# Designing a minibinder against a TubC docking domain protein

The target is the TubC N-terminal docking domain-containing protein from an Actinomycetota bacterium.

Target sequence: MSTAHLTKLLVRARSTGIALEPEDGSVRVSPKAKLSPELREDLTRHKAELSAYLRWNEEEAYVLWKGALSYLAPFYLEAGFPNFDLEALRELDAQIEDAFAREDMLVLRIAVREWVVTARRAIAGHVAKDEGQA

Starting binder sequence: MAVDSFKSYLKENLEKMDEDELEEFQKLAEEFLESPEIEEDFSFKERIEILKMIRDVFYVTKERR

Backbone model:
């Protein structure tokens, strides 16, 4: 089981308007009325893993944020910068810092994922232009 | 050695760095992001502050270019 799969599952749940909270080896869902049979089965199948995944862990939180920022490393000294959406990244930074302050692993995992997606979008566009296709 | 230099930069105000010092910080930041061995010398709070500095320097550098 990959952590990417668990994160995608959490994003699916949040996008449907479902809140998830860790609860002693399980996950509490609200509101249950919005829980599709398929999503309910997936959450139930992985409830212990999701509970552990949502529990605050300082080392894992640090590794998540460092991993996201590592996407910047190849471009740190590069003059031909990818056009990063800095406004969007700064808004996600605020969410990430709030997650650290509140020790909220759910918000952290989602905000870091969105940060990475946002950064990778700029990198993909930069590589295409650098190859002379623009 | 490199770790001690990086701790020094954590205690300094980034606004006071000249171009040569900023370039040296950028090289240390790149090394920090790619090397887990350096992290063992920093506490959790120190590592979080390093990440904030690395992010902030990147944004400032790219906004000017």
């Amino acid at each position: 089981m990959s952590t990417a799969h668990l994160t995608k599952l959490l994003v699916r749940a949040r996008s449907t308007g479902i809140a998830l909270e860790p609860e002693d080896g399980s996950v509490r869902v609200s509101p249950k009325a919005k829980l599709s049979p398929e999503l309910r089965e997936d959450l139930t199948r992985h409830k212990a893993e999701l509970s552990a995944y949502l529990r605050w862990n300082e080392e894992e939180a640090y590794v998540l944020w460092k991993g996201a920022l590592s996407y910047l490393a190849p471009f740190y000294l590069e003059a031909g910068f990818p056009n990063f959406d800095l406004e969007a990244l700064r808004e996600l930074d605020a969410q990430i810092e709030d997650a650290f302050a509140r020790e909220d692993m759910l918000v952290l995992r989602i905000a870091v994922r969105e940060w990475v997606v946002t950064a990778r979008r700029a990198i993909a566009g930069h590589v295409a232009k650098d190859e002379g296709q623009a | 050695m490199a770790v001690d230099s990086f701790k020094s930069y954590l205690k300094e105000n980034l606004e006071k760095m000249d171009e040569d010092e900023l370039e040296e910080f950028q090289k240390l930041a790149e090394e920090f992001l790619e090397s887990p061995e350096i992290e063992e010398d920093f506490s959790f709070k120190e590592r979080i502050e390093i990440l904030k500095m690395i992010r902030d320097v990147f944004y400032v550098t790219k906004e000017r270019r």

All structures and substitution effects here are inferred from computational predictions, not measured.

## Step 1: Q26E/L33Y/S35E

In binder helix 2, Gln26 hydrogen-bonds to the target's Tyr76 backbone, and Leu33 rests against target Leu69, Ser70 and Ala73. The binder's Ser35, in a loop, has no steady partner.

Predicted binding is reduced, so the starting design remains the running best. Glu26 only grazes the target, Tyr33 trades target Ala73 for Lys66, and Glu35 stays free. The lost hydrogen bond may contribute.

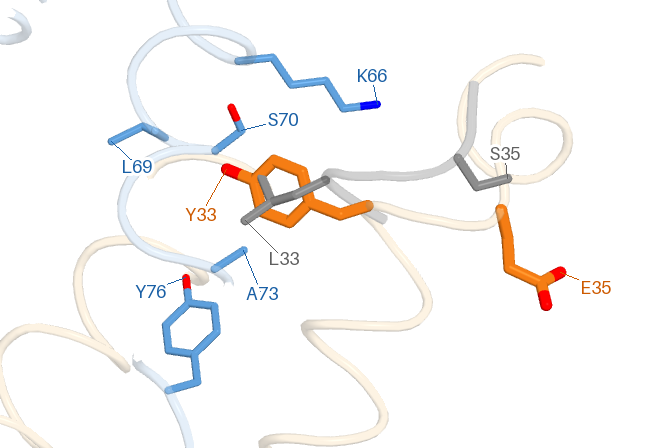
L33Y and S35E, with old side chains gray, new ones orange, and target Lys66, Leu69, Ser70, Ala73 and Tyr76 blue. In every panel, a dashed line is a polar contact in that particular model; the text follows the consensus of the predictions, so the two can differ.

## Step 2: R47H/F58L

In binder helix 4, Arg47 forms a salt bridge with target Glu59, while Phe58 sits among target Leu72, Phe75, Tyr76 and Phe84.

Computed binding goes down sharply, and the pair is dropped. The binder can no longer be placed reliably, perhaps because shorter side chains weaken both ends of the helix at once.

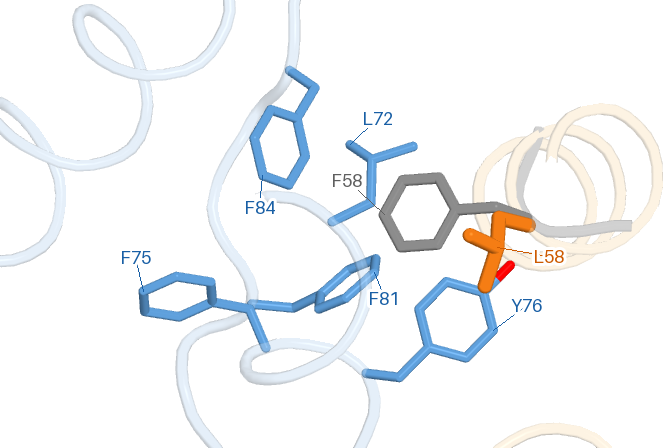
F58L with target Leu72, Phe75, Tyr76, Phe81 and Phe84.

## Step 3: Y59F/R65Q

Binder Tyr59, in helix 4, lies against target Leu86, Leu89 and Arg90 and hydrogen-bonds to Asp93. The binder's terminal Arg65 brushes target Leu77.

The pair is predicted to boost binding and becomes the running best. Phe59 gives up the hydrogen bond but reaches target Trp115, while Gln65 remains peripheral. This partly greasy site may prefer a ring without a hydroxyl, which is costly to strip of water.

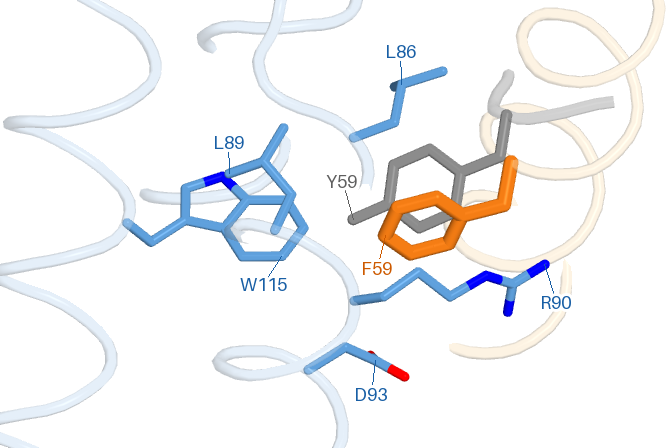
Y59F with target Leu86, Leu89, Arg90, Asp93 and Trp115.

## Step 4: L28I/E30F/K62M

In binder helix 2, Leu28 has no lasting contact and Glu30 skims target Ala73 and Pro74. Lys62, in binder helix 4, hydrogen-bonds to the target's Phe75 backbone and touches Tyr76 and Leu86.

Predicted binding is improved, and all three substitutions carry forward. Phe30 covers target Leu69 and Ala73, and Met62 nestles against target Phe81, Phe84 and Leu86. Binder Glu34 also gains a salt bridge to target Lys66. Matching nonpolar side chains to nonpolar patches probably helps, though the credit cannot be divided.

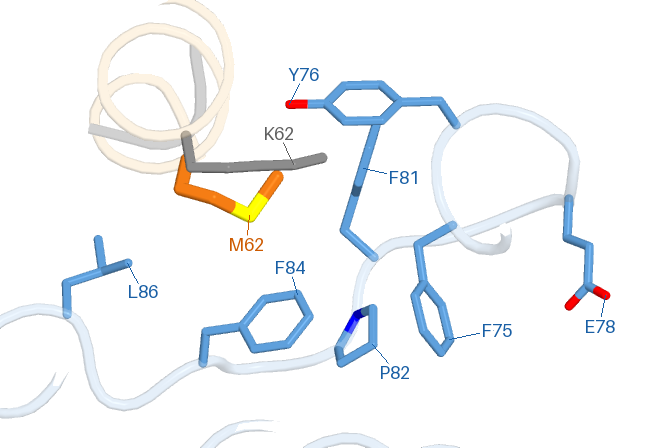
K62M with nearby target residues, including Phe75, Tyr76, Phe81, Phe84 and Leu86.

## Step 5: R55Y/F58W

Midway along binder helix 4, Arg55 forms salt bridges with target Asp93 and Glu97. Binder Phe58 now contacts target Leu72, Phe84, Leu86 and Leu89.

This variant scores far below the running best and is discarded. Tyr55 turns toward target Trp65, and both new rings meet target Leu69 and Trp115, the latter losing touch with binder Phe59. Lost charge pairing and crowding are both plausible causes.

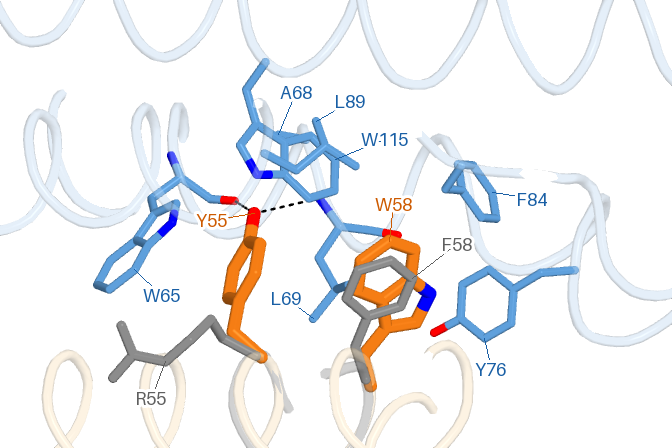
R55Y and F58W with target Trp65, Leu69, Tyr76, Phe84 and Trp115.

## Step 6: Q26V/L51K

Binder Gln26 leans on target Tyr76. Leu51, in binder helix 4, is surrounded by target Tyr62, Trp65, Lys66 and Leu69.

The substitutions are expected to hurt binding badly and are not kept. Val26 retains its partner, but Lys51 touches only target Trp65. A positive charge probably fits poorly in this largely hydrophobic site beside the target's Lys66.

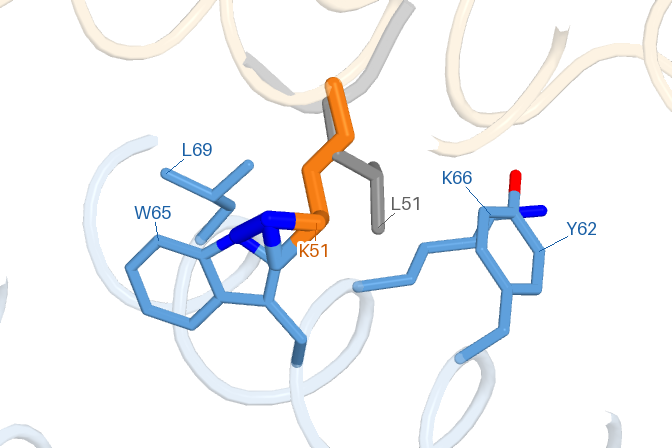
L51K with target Tyr62, Trp65, Lys66 and Leu69.

## Step 7: L33V/I48G/R55H

Binder Leu33 contacts target Lys66. In binder helix 4, Ile48 meets target Tyr62, Trp65 and Phe100, and Arg55 pairs with target Asp93 and Glu97.

Predicted binding is greatly reduced, and the running best stands. No dependable binding arrangement emerges. Glycine removes a hydrophobic side chain and tends to loosen helices, while histidine is mostly uncharged, so several losses may combine.

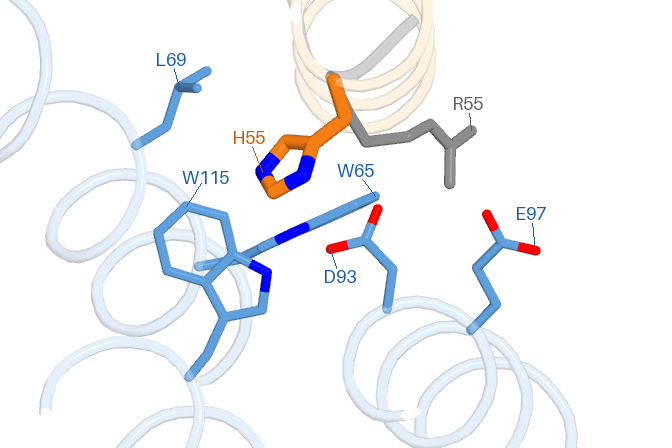
R55H with target Trp65, Leu69, Asp93, Glu97 and Trp115.

## Step 8: E23A/R55Y

Glu23, in binder helix 2, lies against target Tyr76, while binder Arg55 bridges target Asp93 and Glu97.

Computed binding goes down, so neither change stays. Ala23 merely brushes target Leu77. Tyr55 hydrogen-bonds to the backbone of target Trp65 and Leu69 and touches Trp115, but these gains apparently fail to offset the lost salt bridges and packing.

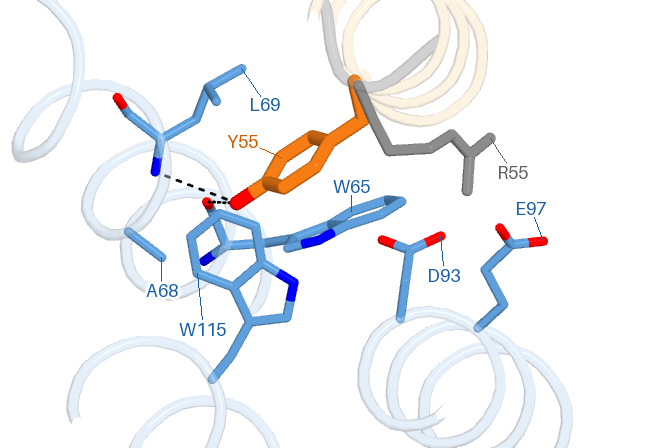
R55Y with target Trp65, Leu69, Asp93, Glu97 and Trp115.

## Step 9: F42T/K45E

Neither the binder's loop residue Phe42 nor its helix 4 residue Lys45 touches the target consistently.

The variant scores above the running best and replaces it. Thr42 remains free, and Glu45 lies near target Glu58, a pairing that would normally repel. The contacts do not explain this gain.

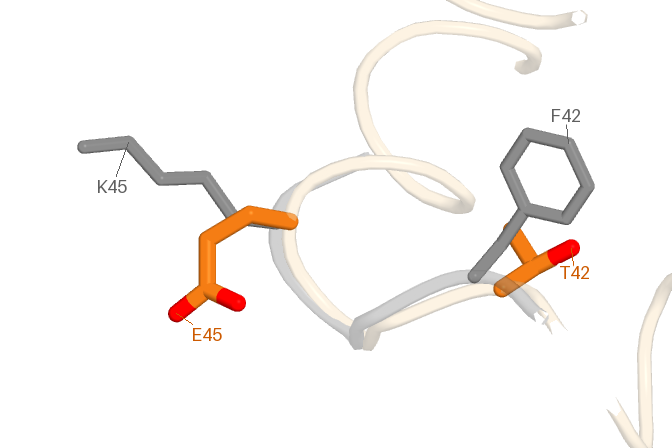
F42T and K45E, with no target residue near enough to draw.

## Step 10: R55I/F58Y

Binder Arg55 holds the target's acidic Asp93 and Glu97, and binder Phe58 occupies the pocket formed by target Leu72, Phe84, Leu86 and Leu89.

The pair is predicted to diminish binding severely and is set aside. Ile55 touches target Leu69 and Asp93 but cannot form salt bridges. Tyr58 hydrogen-bonds to the backbone of target Leu69 and Ala73, suggesting that its hydroxyl draws the ring away from the pocket.

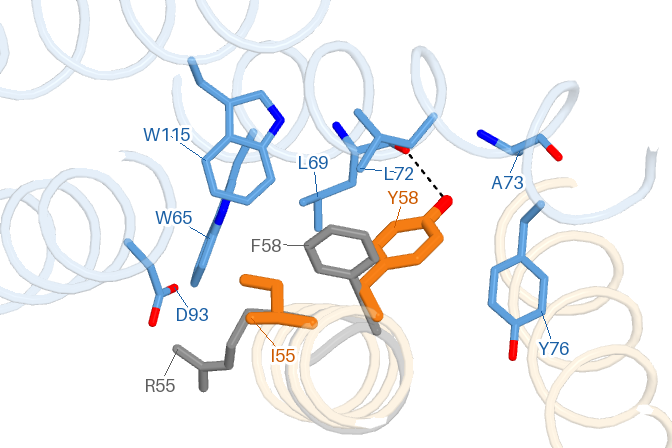
R55I and F58Y with target Leu69, Leu72, Ala73, Tyr76 and Asp93.

## Step 11: S5E/F58I

Ser5, in binder helix 1, makes no steady contact, whereas binder Phe58 reaches from target Leu72 to Phe84, Leu86 and Leu89.

Computed binding goes down steeply, and both substitutions are dropped. Glu5 stays off the interface. Ile58 settles against target Leu69, Leu72 and Tyr76, probably because it is too short to span the pocket.

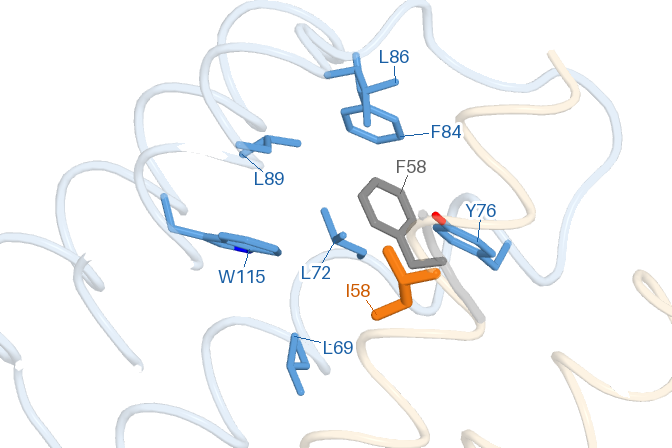
F58I with target Leu69, Leu72, Tyr76, Phe84, Leu86 and Leu89.

## Step 12: F44Y/F59L/M62L

All three sites lie in binder helix 4. Phe44 contacts target Glu58, Tyr62 and Phe100; Phe59 contacts target Leu89, Arg90, Asp93 and Trp115; and Met62 contacts target Phe81, Phe84 and Leu86.

Predicted binding is essentially unchanged, so the running best is retained. Tyr44 loses target Phe100, Leu62 loses target Phe81, and Leu59 makes only glancing contact. Binder Phe58 picks up target Phe81 and Trp115, which may compensate.

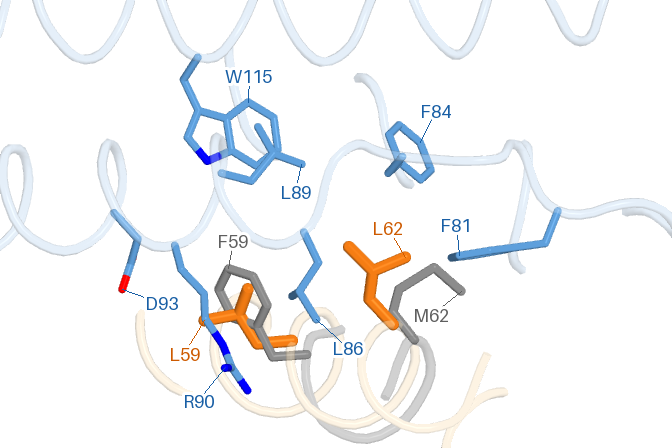
F59L and M62L with target Phe81, Phe84, Leu86, Leu89, Arg90 and Trp115.

## Step 13: L33I/V57T

Binder Leu33 rests on target Lys66 and also hydrogen-bonds to it through its backbone. Val57, in binder helix 4, grazes target Tyr76.

The result scores below the running best and is not adopted. Ile33 keeps the packing but loses the hydrogen bond, and Thr57 has no stable partner. Branching near the backbone at position 33 may disturb the end of helix 2, though the polar threonine could also matter.

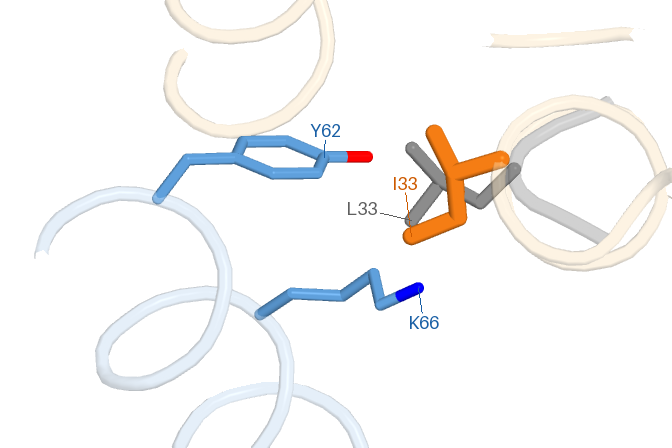
L33I with target Tyr62 and Lys66.

## Step 14: K27Y/F44H/R47V

Lys27, in binder helix 2, touches target Leu77. Binder Phe44 meets target Glu58, Tyr62 and Phe100, beside the salt bridge from binder Arg47 to target Glu59.

Predicted binding is reduced substantially, leaving the running best in place. Tyr27 keeps the same neighbor, but His44 loses target Phe100 and Val47 cannot pair with an acid. Binder Ile48 also slips off target Trp65, so the start of helix 4 seems less securely seated.

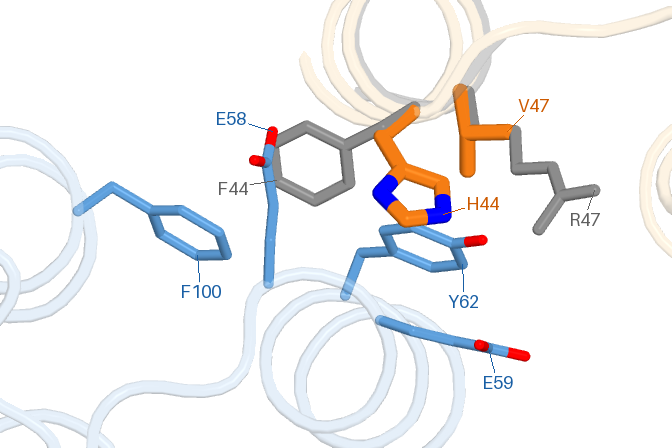
F44H and R47V with target Glu58, Glu59, Tyr62 and Phe100.

## Step 15: I50T/F58I

In binder helix 4, Ile50 has no regular partner, while Phe58 fills the pocket lined by target Leu72, Phe84, Leu86 and Leu89.

These changes are expected to hurt binding greatly and are discarded. Thr50 stays clear of the target, and Ile58 again shifts toward target Leu69 and Tyr76. A similar loss with a different companion substitution points to F58I as the likely cause.

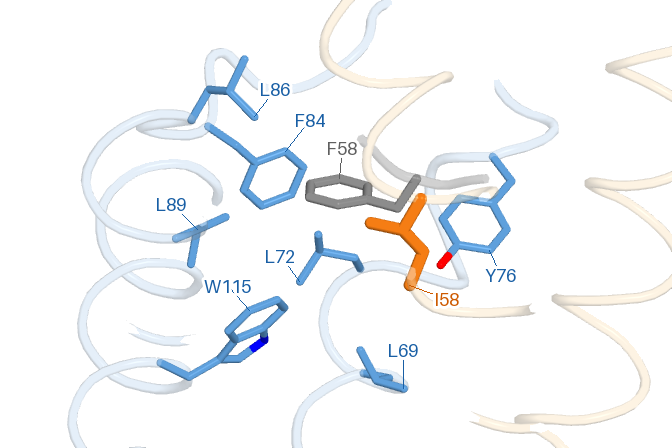
F58I with target Leu69, Leu72, Tyr76, Phe84, Leu86 and Leu89.

## Step 16: L33Y/R55K

Binder Leu33 sits on target Lys66, and binder Arg55 engages target Asp93 and Glu97.

Computed binding goes down by a wide margin, and the pair is rejected. Lys55 nevertheless keeps the salt bridges, and Tyr33 hydrogen-bonds to the backbone of target Lys66 and Ser70. However, binder Phe30 loses target Leu69, and binder Glu34 loses target Lys66. The bulky tyrosine may displace helix 2, or lysine may poorly mimic arginine's broad charged group.

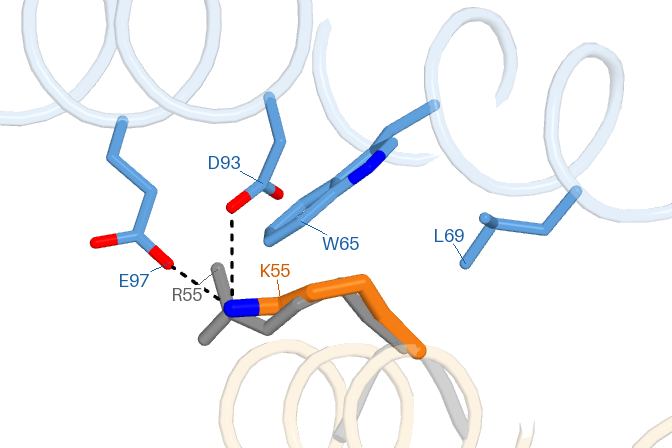
R55K with target Trp65, Leu69, Asp93 and Glu97.

## Step 17: F44K/V57M/F59D

Binder Phe44 lies against target Glu58, Tyr62 and Phe100, and binder Val57 skims target Tyr76. Binder Phe59 adjoins target Leu89, Arg90, Asp93 and Trp115.

The variant scores far below the running best and is dropped. Its position on the target is too uncertain to read contacts. Replacing rings with charges probably sacrifices hydrophobic packing, and Asp59 may repel target Asp93.

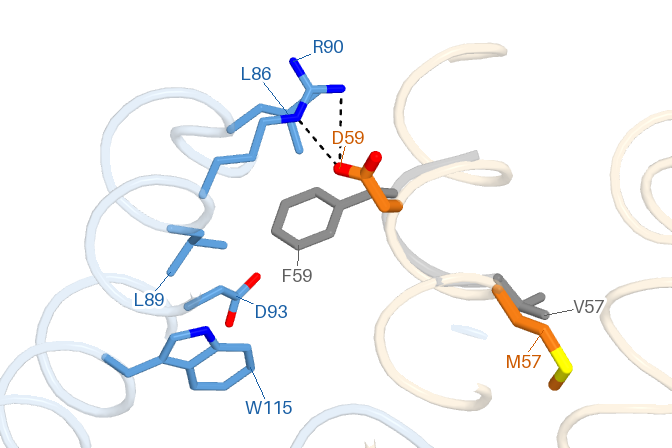
V57M and F59D with target Leu86, Leu89, Arg90, Asp93 and Trp115.

## The final design and what the predictions favor

The overall best comes from step 9. It carries L28I/E30F/F42T/K45E/Y59F/K62M/R65Q, and its predicted binding is far above that of the start.

Final binder sequence: MAVDSFKSYLKENLEKMDEDELEEFQKIAFEFLESPEIEEDTSFEERIEILKMIRDVFFVTMERQ

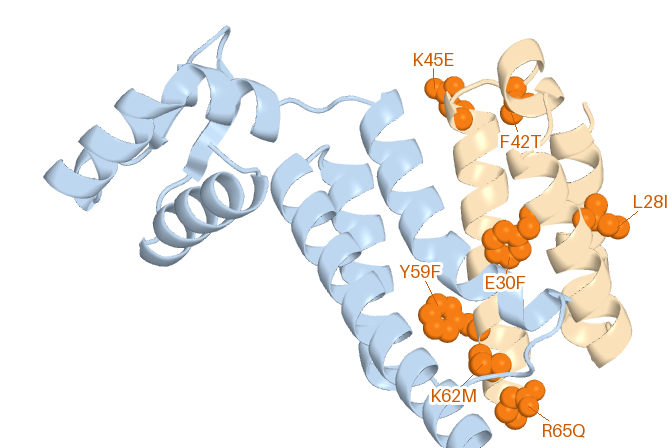
The final complex, with the target pale blue, the binder pale orange and side chains that differ from the start as orange spheres.

The predictions favor an interface carried by binder helix 4. Hydrophobic side chains at binder positions 44, 48 and 51 cover target Tyr62, Trp65 and Phe100. Binder Arg47 pairs with target Glu59, and binder Arg55 with target Asp93 and Glu97. Phenylalanine at binder position 58 suits the pocket around target Phe84, supported by nonpolar residues at 59 and 62, where leucines appear tolerable. In binder helix 2, the favored arrangement puts Phe30 over target Leu69 and Ala73, with Leu33 and Glu34 holding target Lys66.

Because substitutions come in groups, individual preferences remain inferences. Still, every variant that replaces binder Leu33, Arg47, Arg55 or Phe58 has lower computed binding, even when new hydrogen bonds appear. The predictions therefore favor keeping those residues, and avoiding glycine at binder position 48 and charges at 44, 51 and 59.